A binder for this site on a bacterial HTH MarR-type domain-containing protein has to cover a largely helical surface of mixed chemistry. Alanine, proline, valine and leucine offer nonpolar patches, while charged and polar side chains lie right beside them and need either a partner or access to water. All structures and outcomes described here are computational estimates, not measurements.

The target sequence is: MSAVDGAKIWSLNYRVLLSVISCAEGDICALGLESKELFLLAEIDEHPYPAELAAALSMPKATVTLYLKRLEAAGFVRREIDPSDLRRHRLLLTPPGRQAVAKGLALLSAEFNKRLGRLTAAQQTELKNLLEKIL

The starting design, a 91-residue minibinder, is: SKFKAKDLLAMNGEEFAKLIEEHSADEAFDIFYVLAKGLILRGPGEDREYFERKIAMMENALEKYREKFSAEDQEAIRGFIQAAKDLLASQ

Computed backbone of the complex, before any changes:
């Protein structure tokens, strides 16, 4: 089977990610965002249509629609008519939305780097490579 | 965006400044965003001097071409750059 129990690996990964998000939550909230909203904003450049965005985030479409409504009202996201298909709208980050993404990603990265600082540079590189292999 | 972080990260300061000069205000704004986001996602890693050079590259280009941008867009670009600087300082 496996040399290490998958349930243990899953639990460790989950707890590390929860710790990072929890520690950064106050700073992300100060940007006017919930953590899930930050993750949604960060994916818009690559997935500018709500259905594709929902799939990329593994979120129900109705949940994505609700978040997008709030984010539009808050001025982080807008819609434009898709120049390649005038029957569709695509999502765009506003300048404030782009600023929130940059700041939020930097906050999460900084918090995760505290965990990575427990590892040597070689171990960090190995971790990155191993995670890429199991994606 | 028609700009790729990989390509922007490979530029030196002269190439980047020329790119900002040659593009519209909206496109140049997107260039700053794409570079800053790409730099943040790459992180300082083992090459802090490279990271610092890219921050300086963005700061220098903004200073040189600030009149291209509205005050609001200038502030947003400064925010992109500051996010990268904050990440570096957290190391």
């Amino acid at each position: 089977m496996s040399a290490v129990d998958g349930a243990k690996i899953w639990s460790l990964n989950y707890r590390v990610l929860l710790s990072v998000i929890s520690c950064a939550e106050g700073d992300i909230c100060a940007l006017g965002l919930e953590s899930k909203e930050l993750f949604l904003l960060a994916e818009i450049d690559e997935h500018p249509y709500p259905a594709e965005l929902a799939a990329a985030l593994s979120m129900p479409k109705a949940t994505v629609t609700l978040y997008l409504k709030r984010l539009e009202a808050a001025g982080f996201v807008r819609r434009e008519i898709d120049p390649s298909d005038l029957r569709r709208h695509r999502l765009l980050l506003t300048p404030p939305g782009r600023q929130a993404v940059a700041k939020g990603l930097a906050l999460l990265s900084a918090e995760f780097n505290k965990r990575l600082g427990r590892l040597t540079a070689a171990q960090q590189t190995e971790l990155k490579n191993l995670l890429e292999k199991i994606l | 965006s028609k700009f790729k972080a990989k390509d922007l990260l490979a530029m030196n300061g002269e190439e980047f400044a020329k790119l900002i000069e040659e593009h519209s205000a909206d496109e140049a704004f997107d260039i700053f965003y794409v570079l800053a986001k790409g730099l943040i996602l790459r992180g300082p890693g083992e090459d802090r001097e490279y990271f610092e050079r890219k921050i300086a590259m963005m700061e220098n280009a903004l200073e040189k071409y600030r009149e291209k941008f509205s005050a609001e867009d200038q502030e947003a670009i400064r925010g992109f750059i500051q996010a990268a600087k904050d990440l570096l300082a957290s190391q």

This design meets the target mainly through its third and fifth helices. It is the current lead at the outset, and each trial makes one substitution in the current lead and is compared with it.

The first trial, I40L, replaces an isoleucine in binder helix 3 that rests against the target's Ala102, Leu105 and Ala106. Predicted affinity is far lower, and the starting design stays. Leu40 only grazes target Ala102, Leu105 and Ser109, and binder Ala83 loses contact with target Lys103. The two isomers are similarly hydrophobic, so the likely cause is shape: leucine branches one carbon farther from the backbone.

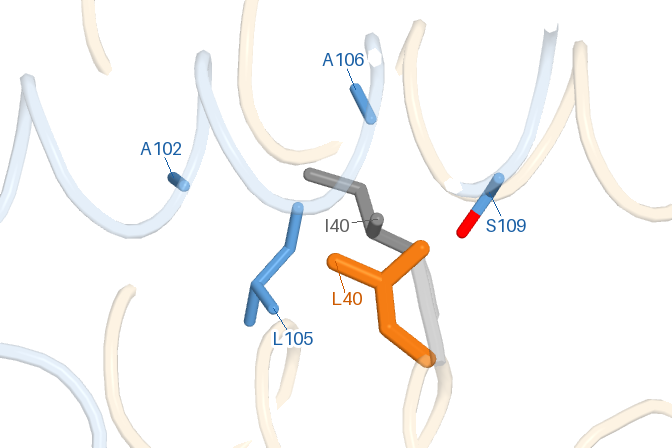
I40L near target Ala102, Leu105, Ala106 and Ser109, with the old side chain in gray, the new one in orange and target residues in blue. These views use one predicted model apiece and draw its polar contacts as dashes; only those that persist from model to model count as bonds in the text.

F29R, also in helix 3, exchanges a phenylalanine that lies against the target's Pro95. The variant is expected to fall short of the current lead and is set aside. Arg29 gives up the proline contact and comes close to target Arg98. Trading a nonpolar contact for repulsion between positive charges probably accounts for the loss.

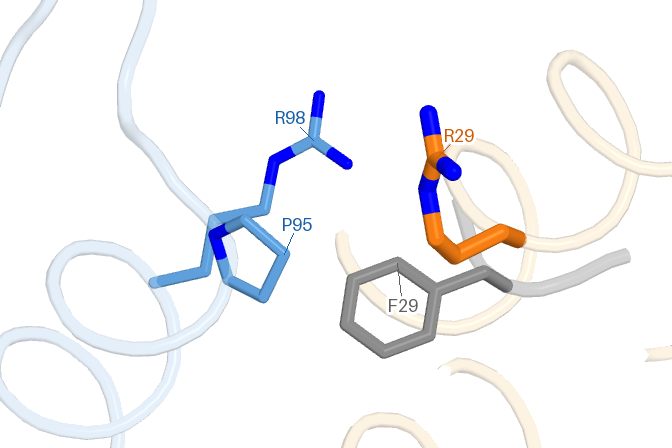
F29R with target Pro95 and Arg98.

D73E lengthens an acidic side chain in binder helix 5 that only brushes the target's Pro95. Modelled engagement intensifies greatly, and the variant becomes the current lead. Glu73 itself still hardly reaches the proline. However, binder Glu72 now packs against target Pro95 and Pro96, and the backbone of binder Glu75 hydrogen-bonds to target Gln99, while binder Glu46 leaves target Ala121. The benefit seems indirect, perhaps because glutamate favors a helix more than aspartate does and helps this stretch settle against the target.

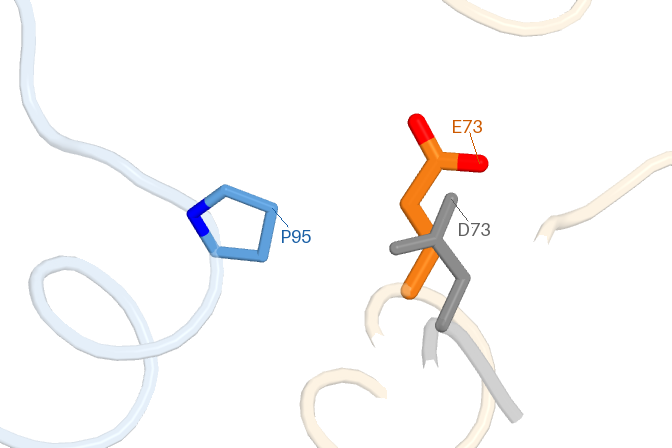
D73E beside target Pro95.

I40D puts an acid in place of the isoleucine covering the target's Ala102, Leu105 and Ala106. With this swap the design is predicted to be a much weaker binder, and Ile40 stays. The variant has no reliably modelled binding position, so its contacts cannot be read. A carboxylate would presumably have to shed water against this nonpolar patch with little to compensate.

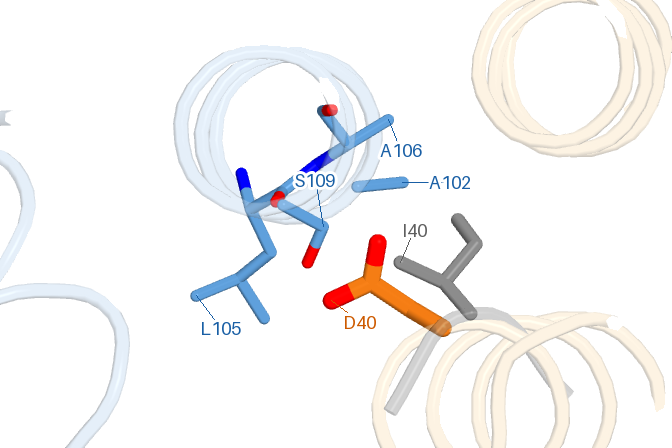
I40D laid onto the earlier design's pose, with target Ala102, Leu105, Ala106 and Ser109.

E72Y replaces the helix 5 glutamate that lies across the target's Pro95 and Pro96. In the modelled complex this sharply reduces affinity, and it is not kept. Tyr72 touches both prolines, just as the glutamate does. Aromatic rings often stack well on proline, and the contacts do not explain the drop.

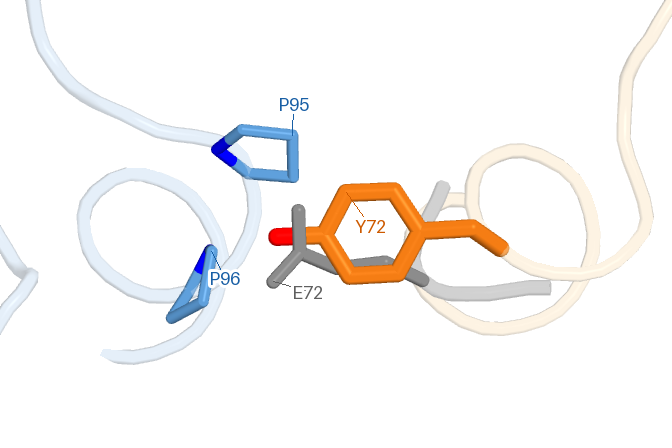
E72Y with target Pro95 and Pro96.

F29L changes the phenylalanine that, in the current lead, touches the target's Pro95 and Arg98. The computed outcome is positive for binding, and Leu29 is carried forward with Glu73. Leucine keeps both partners. In addition, binder Asp30 packs against target Arg98, binder Tyr33 meets target Asp45, and binder Ser1 forms a backbone-to-backbone hydrogen bond with Asp45. A smaller nonpolar side chain may let the neighboring residues sit closer.

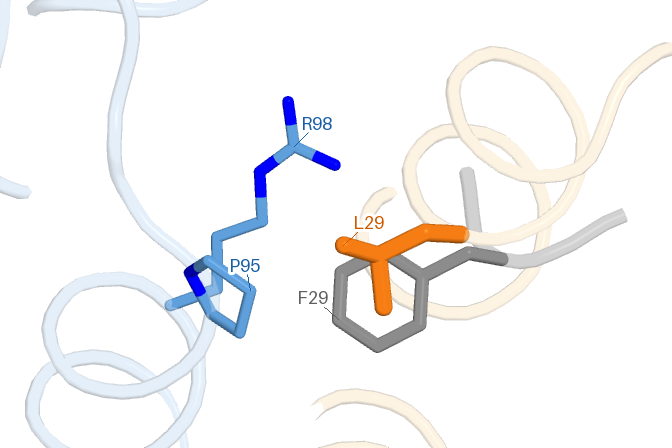
F29L with target Pro95 and Arg98.

E72W places tryptophan where the binder's glutamate contacts target Pro95 and Pro96. Predicted affinity is lower than for the current lead, so Glu72 remains. Trp72 still meets both prolines, while binder Asp30 loses its packing against target Arg98. Neither aromatic residue improves on glutamate, which may mean that this spot prefers a flexible or charged side chain, though the contacts leave the cause unclear.

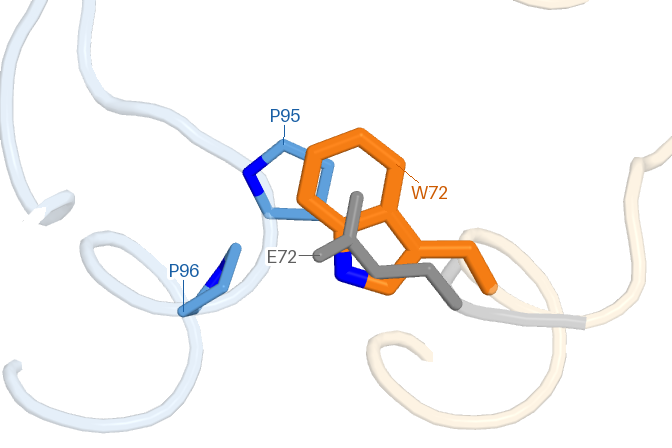
E72W with target Pro95 and Pro96.

A76Q enlarges a helix 5 alanine that sits against the target's Pro95. The variant is expected to bind less well than the current lead and is dropped. Gln76 keeps the proline contact and makes a backbone hydrogen bond with target Gln99. Yet binder Leu29 comes away from target Pro95 and Arg98, and binder Asp30 stops packing on Arg98. The longer side chain plausibly crowds the area where both binder helices meet the target.

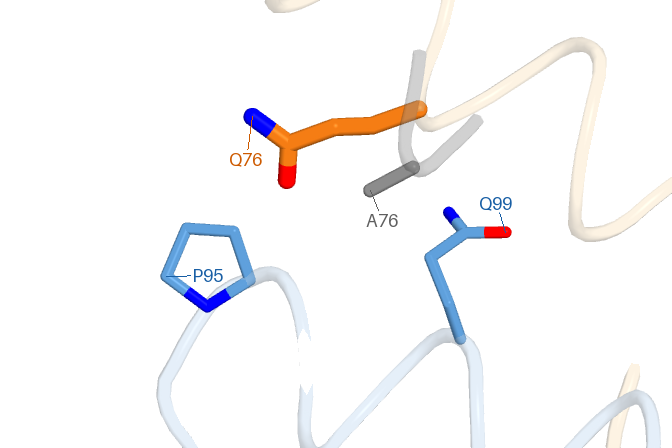
A76Q with target Pro95 and Gln99.

L29A trims the binder leucine that rests on target Pro95 and Arg98. Engagement likely fades, according to the prediction, and the leucine is retained. Ala29 scarcely reaches Arg98. The packing of binder Asp30 on Arg98 and of binder Glu72 on Pro96 also disappears, as does the bond from the binder's Glu75 backbone to target Gln99. A methyl group appears too small to fill this space.

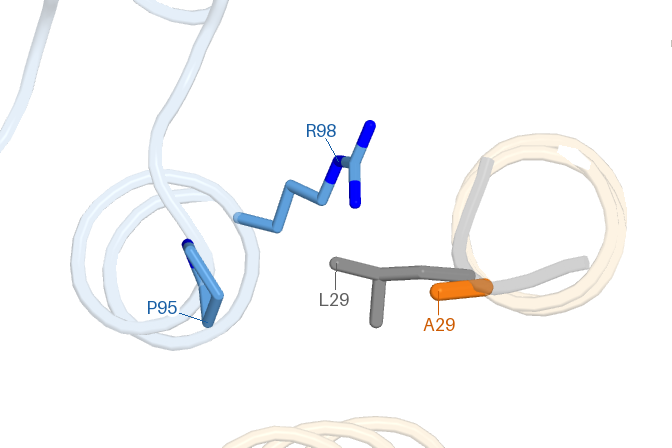
L29A with target Pro95 and Arg98.

E52K reverses a charge in binder helix 4, at a position with no consistent contact with the target. After the swap, the design is predicted to bind about as well as the current lead, which keeps Glu52. Lys52 finds no lasting partner either, so the position is probably too far from the interface for its charge to matter much.

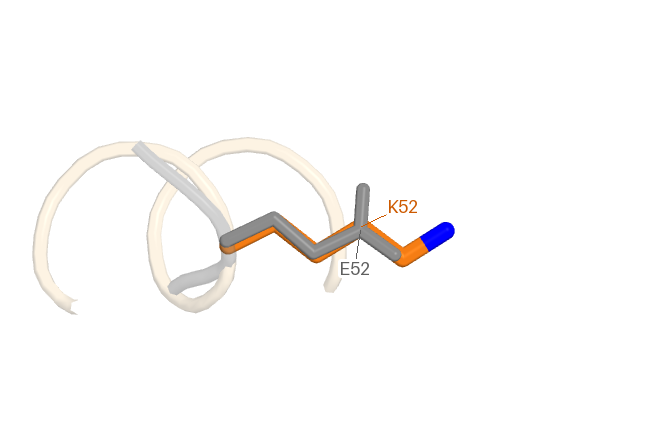
E52K, with no target residue close enough to be drawn.

L87W replaces a helix 5 leucine that lies on the target's Ser109 and Ala110. The substitution strongly reduces modelled affinity and is not adopted. Trp87 packs against target Ala106 and hydrogen-bonds to Ser109, but no longer covers Ala110. Farther away, binder Ser1 and Tyr33 lose their contacts with target Asp45, and binder Asp30 its packing on Arg98. The bulky indole may shift the whole binder, costing more than the new bond returns.

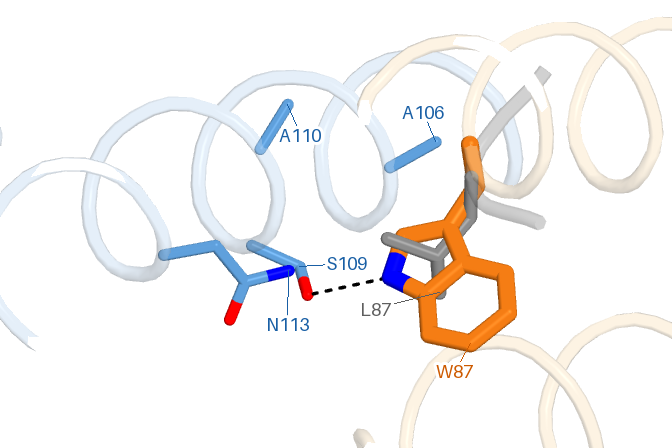
L87W with target Ala106, Ser109, Ala110 and Asn113.

K37Y substitutes a helix 3 lysine that forms a salt bridge with target Asp45, hydrogen-bonds to the backbone of Ala42 and packs against Leu105. The computed outcome is strongly negative for binding, so Lys37 stays. Tyr37 lies against target Val101 and Leu105 but makes neither polar interaction. Asp45 also loses binder Ser1 and Tyr33 and now lies near the like charge of binder Asp30. The lysine's positive charge probably helps this acidic target residue fit into the interface.

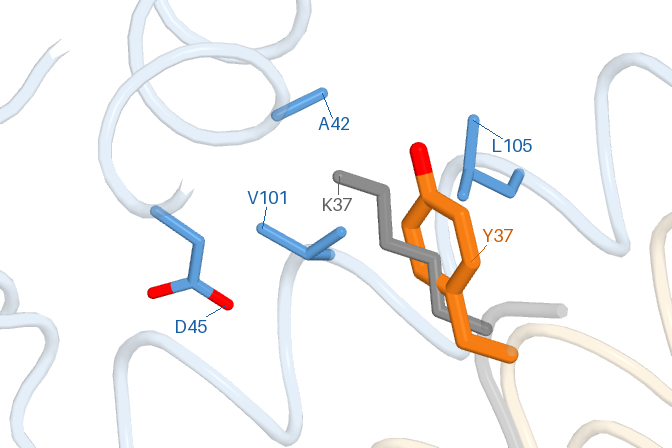
K37Y with target Ala42, Asp45, Val101 and Leu105.

G79Q adds a side chain to a helix 5 glycine that is only just in touch with the target's Gln99 and Lys103. Predicted affinity is lower, and the glycine is kept. Gln79 packs against both residues and hydrogen-bonds to Lys103. Meanwhile, the binder loses the Glu75 backbone bond to target Gln99, along with the packing of Glu72 on target Pro96 and Asp30 on target Arg98. As with A76Q, added bulk seems to buy local contacts by disturbing established ones.

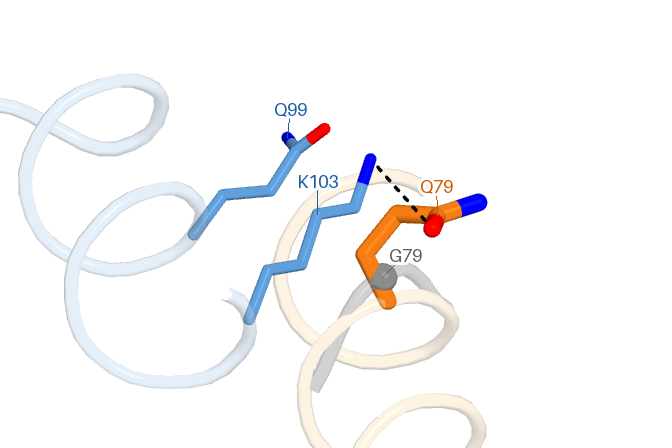
G79Q with target Gln99 and Lys103.

K37M puts an uncharged side chain of similar length in place of the lysine that engages target Ala42, Asp45 and Leu105. This variant is expected to fall below the current lead in binding, and it is discarded. Met37 packs against target Val101, Ala102 and Leu105, but the salt bridge and hydrogen bond are gone, as is the bond between binder Ser1 and Asp45. Together with K37Y, this suggests that extra nonpolar contact cannot make up for the lysine's ammonium group.

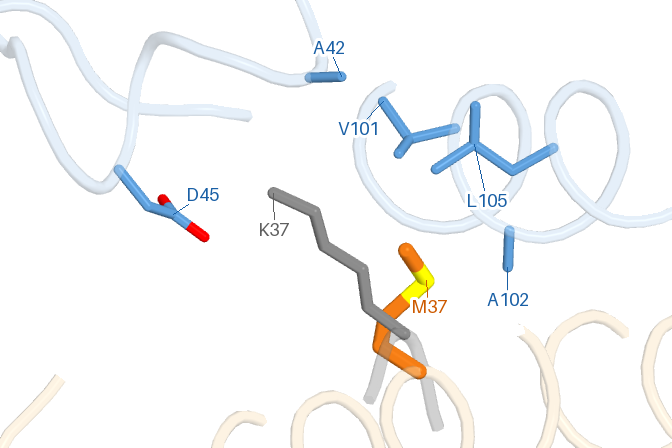
K37M with target Ala42, Asp45, Val101, Ala102 and Leu105.

V34I adds a carbon to a helix 3 valine that lightly touches the target's Asp45. Modelled engagement remains about steady, and the current lead keeps its valine. Ile34 does pack against Asp45, but a hydrocarbon has little to offer a carboxylate, which may be why the closer contact brings no clear gain.

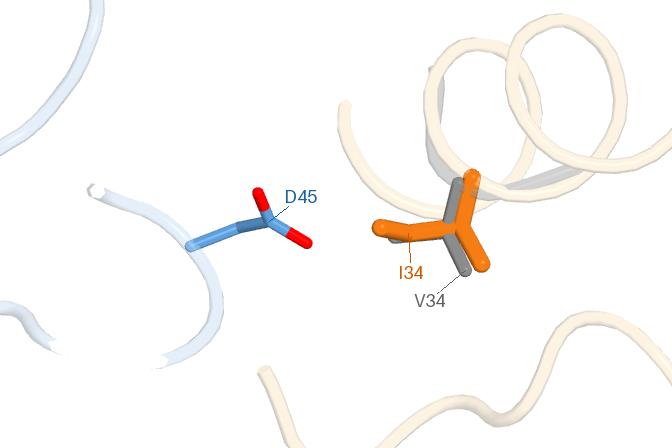
V34I beside target Asp45.

L29R tries arginine at position 29 again, now replacing the leucine that contacts target Pro95 and Arg98. The swap is predicted to leave a far weaker binder, and Leu29 stays. Arg29 makes only glancing contact with Arg98, binder Glu72 leaves target Pro95, and binder Ser1 and Tyr33 separate from target Asp45. A few contacts form elsewhere, but as with F29R, a positive charge seems a poor substitute for nonpolar packing beside a target arginine.

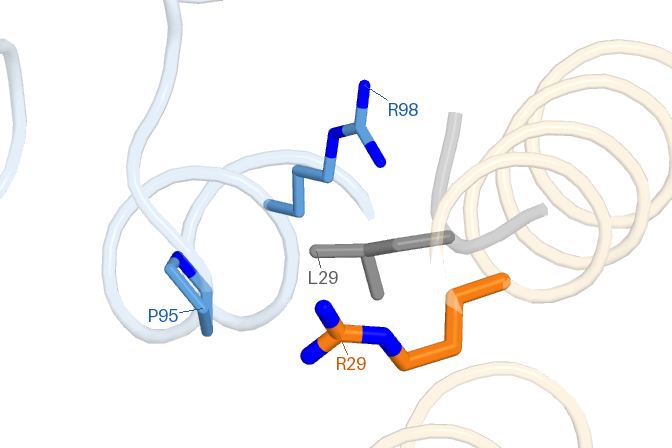
L29R with target Pro95 and Arg98.

L29I exchanges the same leucine, resting on target Pro95 and Arg98, for its isomer. In the computed complex this greatly reduces affinity, so it is not carried forward. Ile29 misses Pro95 and hardly meets Arg98. Binder Asp30, Tyr33 and Glu72 lose their packing against target Arg98, Asp45 and Pro95, respectively. Branching next to the backbone probably puts the bulk where it cannot reach the target, the reverse of the preference at position 40.

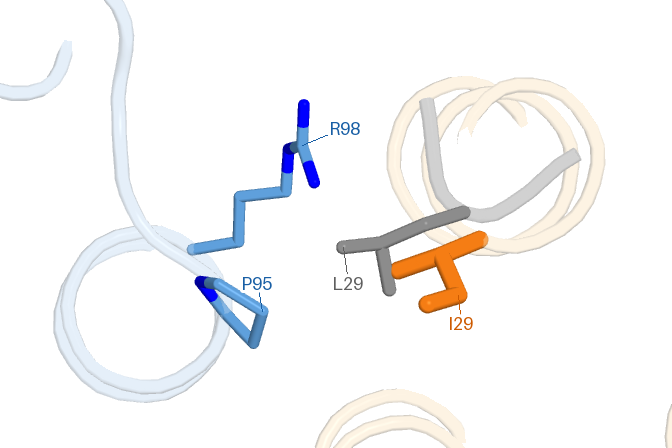
L29I with target Pro95 and Arg98.

I40V removes one carbon from the binder isoleucine that spans target Ala102, Leu105 and Ala106. The computed effect on binding is negative, and Ile40 remains. Val40 holds Leu105 and Ala106 but no longer packs on Ala102, and binder Asp30 ends up near the like charge of target Asp45. Valine shares isoleucine's branching, which may explain a milder penalty than that seen earlier with leucine, but it appears too short to cover the patch.

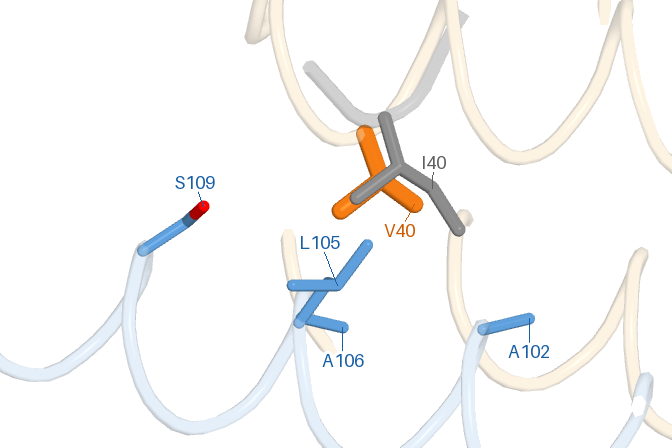
I40V with target Ala102, Leu105, Ala106 and Ser109.

F80M replaces a helix 5 phenylalanine that lies against the target's Arg98 and Gln99. Predicted affinity is higher, and the variant becomes the current lead. Met80 keeps Arg98 and takes up Ala102 in place of Gln99. The gain comes even though binder Asp30 no longer packs on Arg98 and the bond from the binder's Glu75 backbone to Gln99 is lost. A flexible, unbranched side chain may follow this helical surface better than a rigid ring.

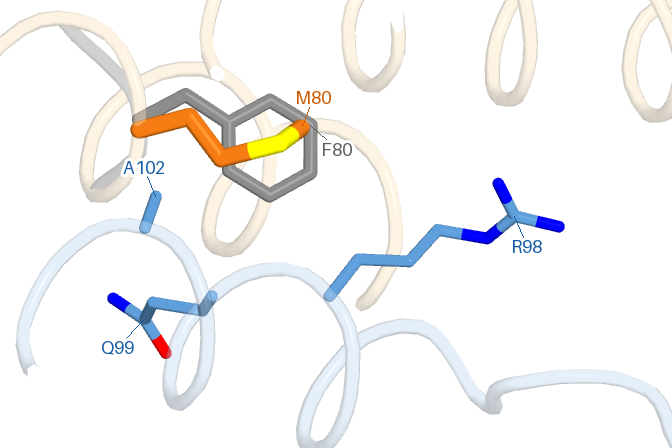
F80M with target Arg98, Gln99 and Ala102.

The best design overall combines D73E, F29L and F80M. It is predicted to bind far better than the starting design, and its interface is modelled with confidence.

Its sequence is: SKFKAKDLLAMNGEEFAKLIEEHSADEALDIFYVLAKGLILRGPGEDREYFERKIAMMENALEKYREKFSAEEQEAIRGMIQAAKDLLASQ

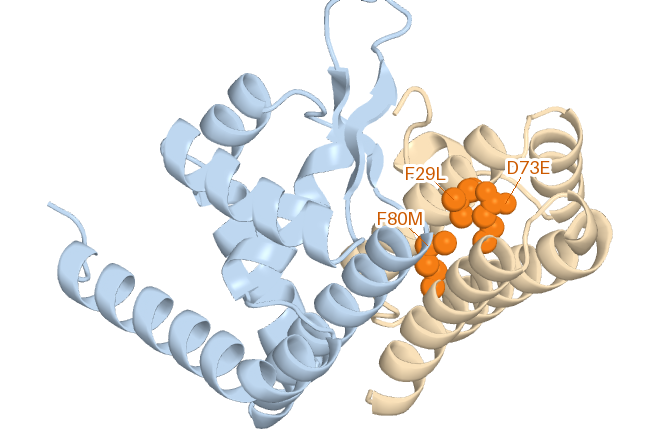
The whole final complex, with the target in pale blue, the binder in pale orange and the side chains that differ from the start as orange spheres.

For this target, the predictions favor closely fitted nonpolar side chains along binder helices 3 and 5. Position 40 does best with isoleucine over target Ala102, Leu105 and Ala106, whereas position 29 does best with leucine against Pro95 and Arg98. Methionine suits binder position 80, next to target Arg98 and Ala102, and leucine is preferred to tryptophan at position 87, over target Ser109 and Ala110.

Among the polar residues, the predictions favor binder Lys37, paired with target Asp45 and the Ala42 backbone. They also favor glutamate at binder position 72, against the target's prolines, and at 73, where the benefit looks indirect. Other modelled contacts remain untested by substitution, including the salt bridges from binder Asp30 to target Arg98 and from binder Lys4 to target Glu46, and the packing of binder Tyr33, Leu41 and Ala83.

The predictions argue against arginine at binder position 29, aspartate at 40, aromatic rings at 72 and loss of the charge at 37. They also disfavor shrinking Leu29 or Ile40, swapping either for its isomer, or enlarging Ala76 or Gly79 to glutamine. A new contact is often outweighed by others lost nearby, so the favored side chains are those that fill their own space while leaving both helices seated.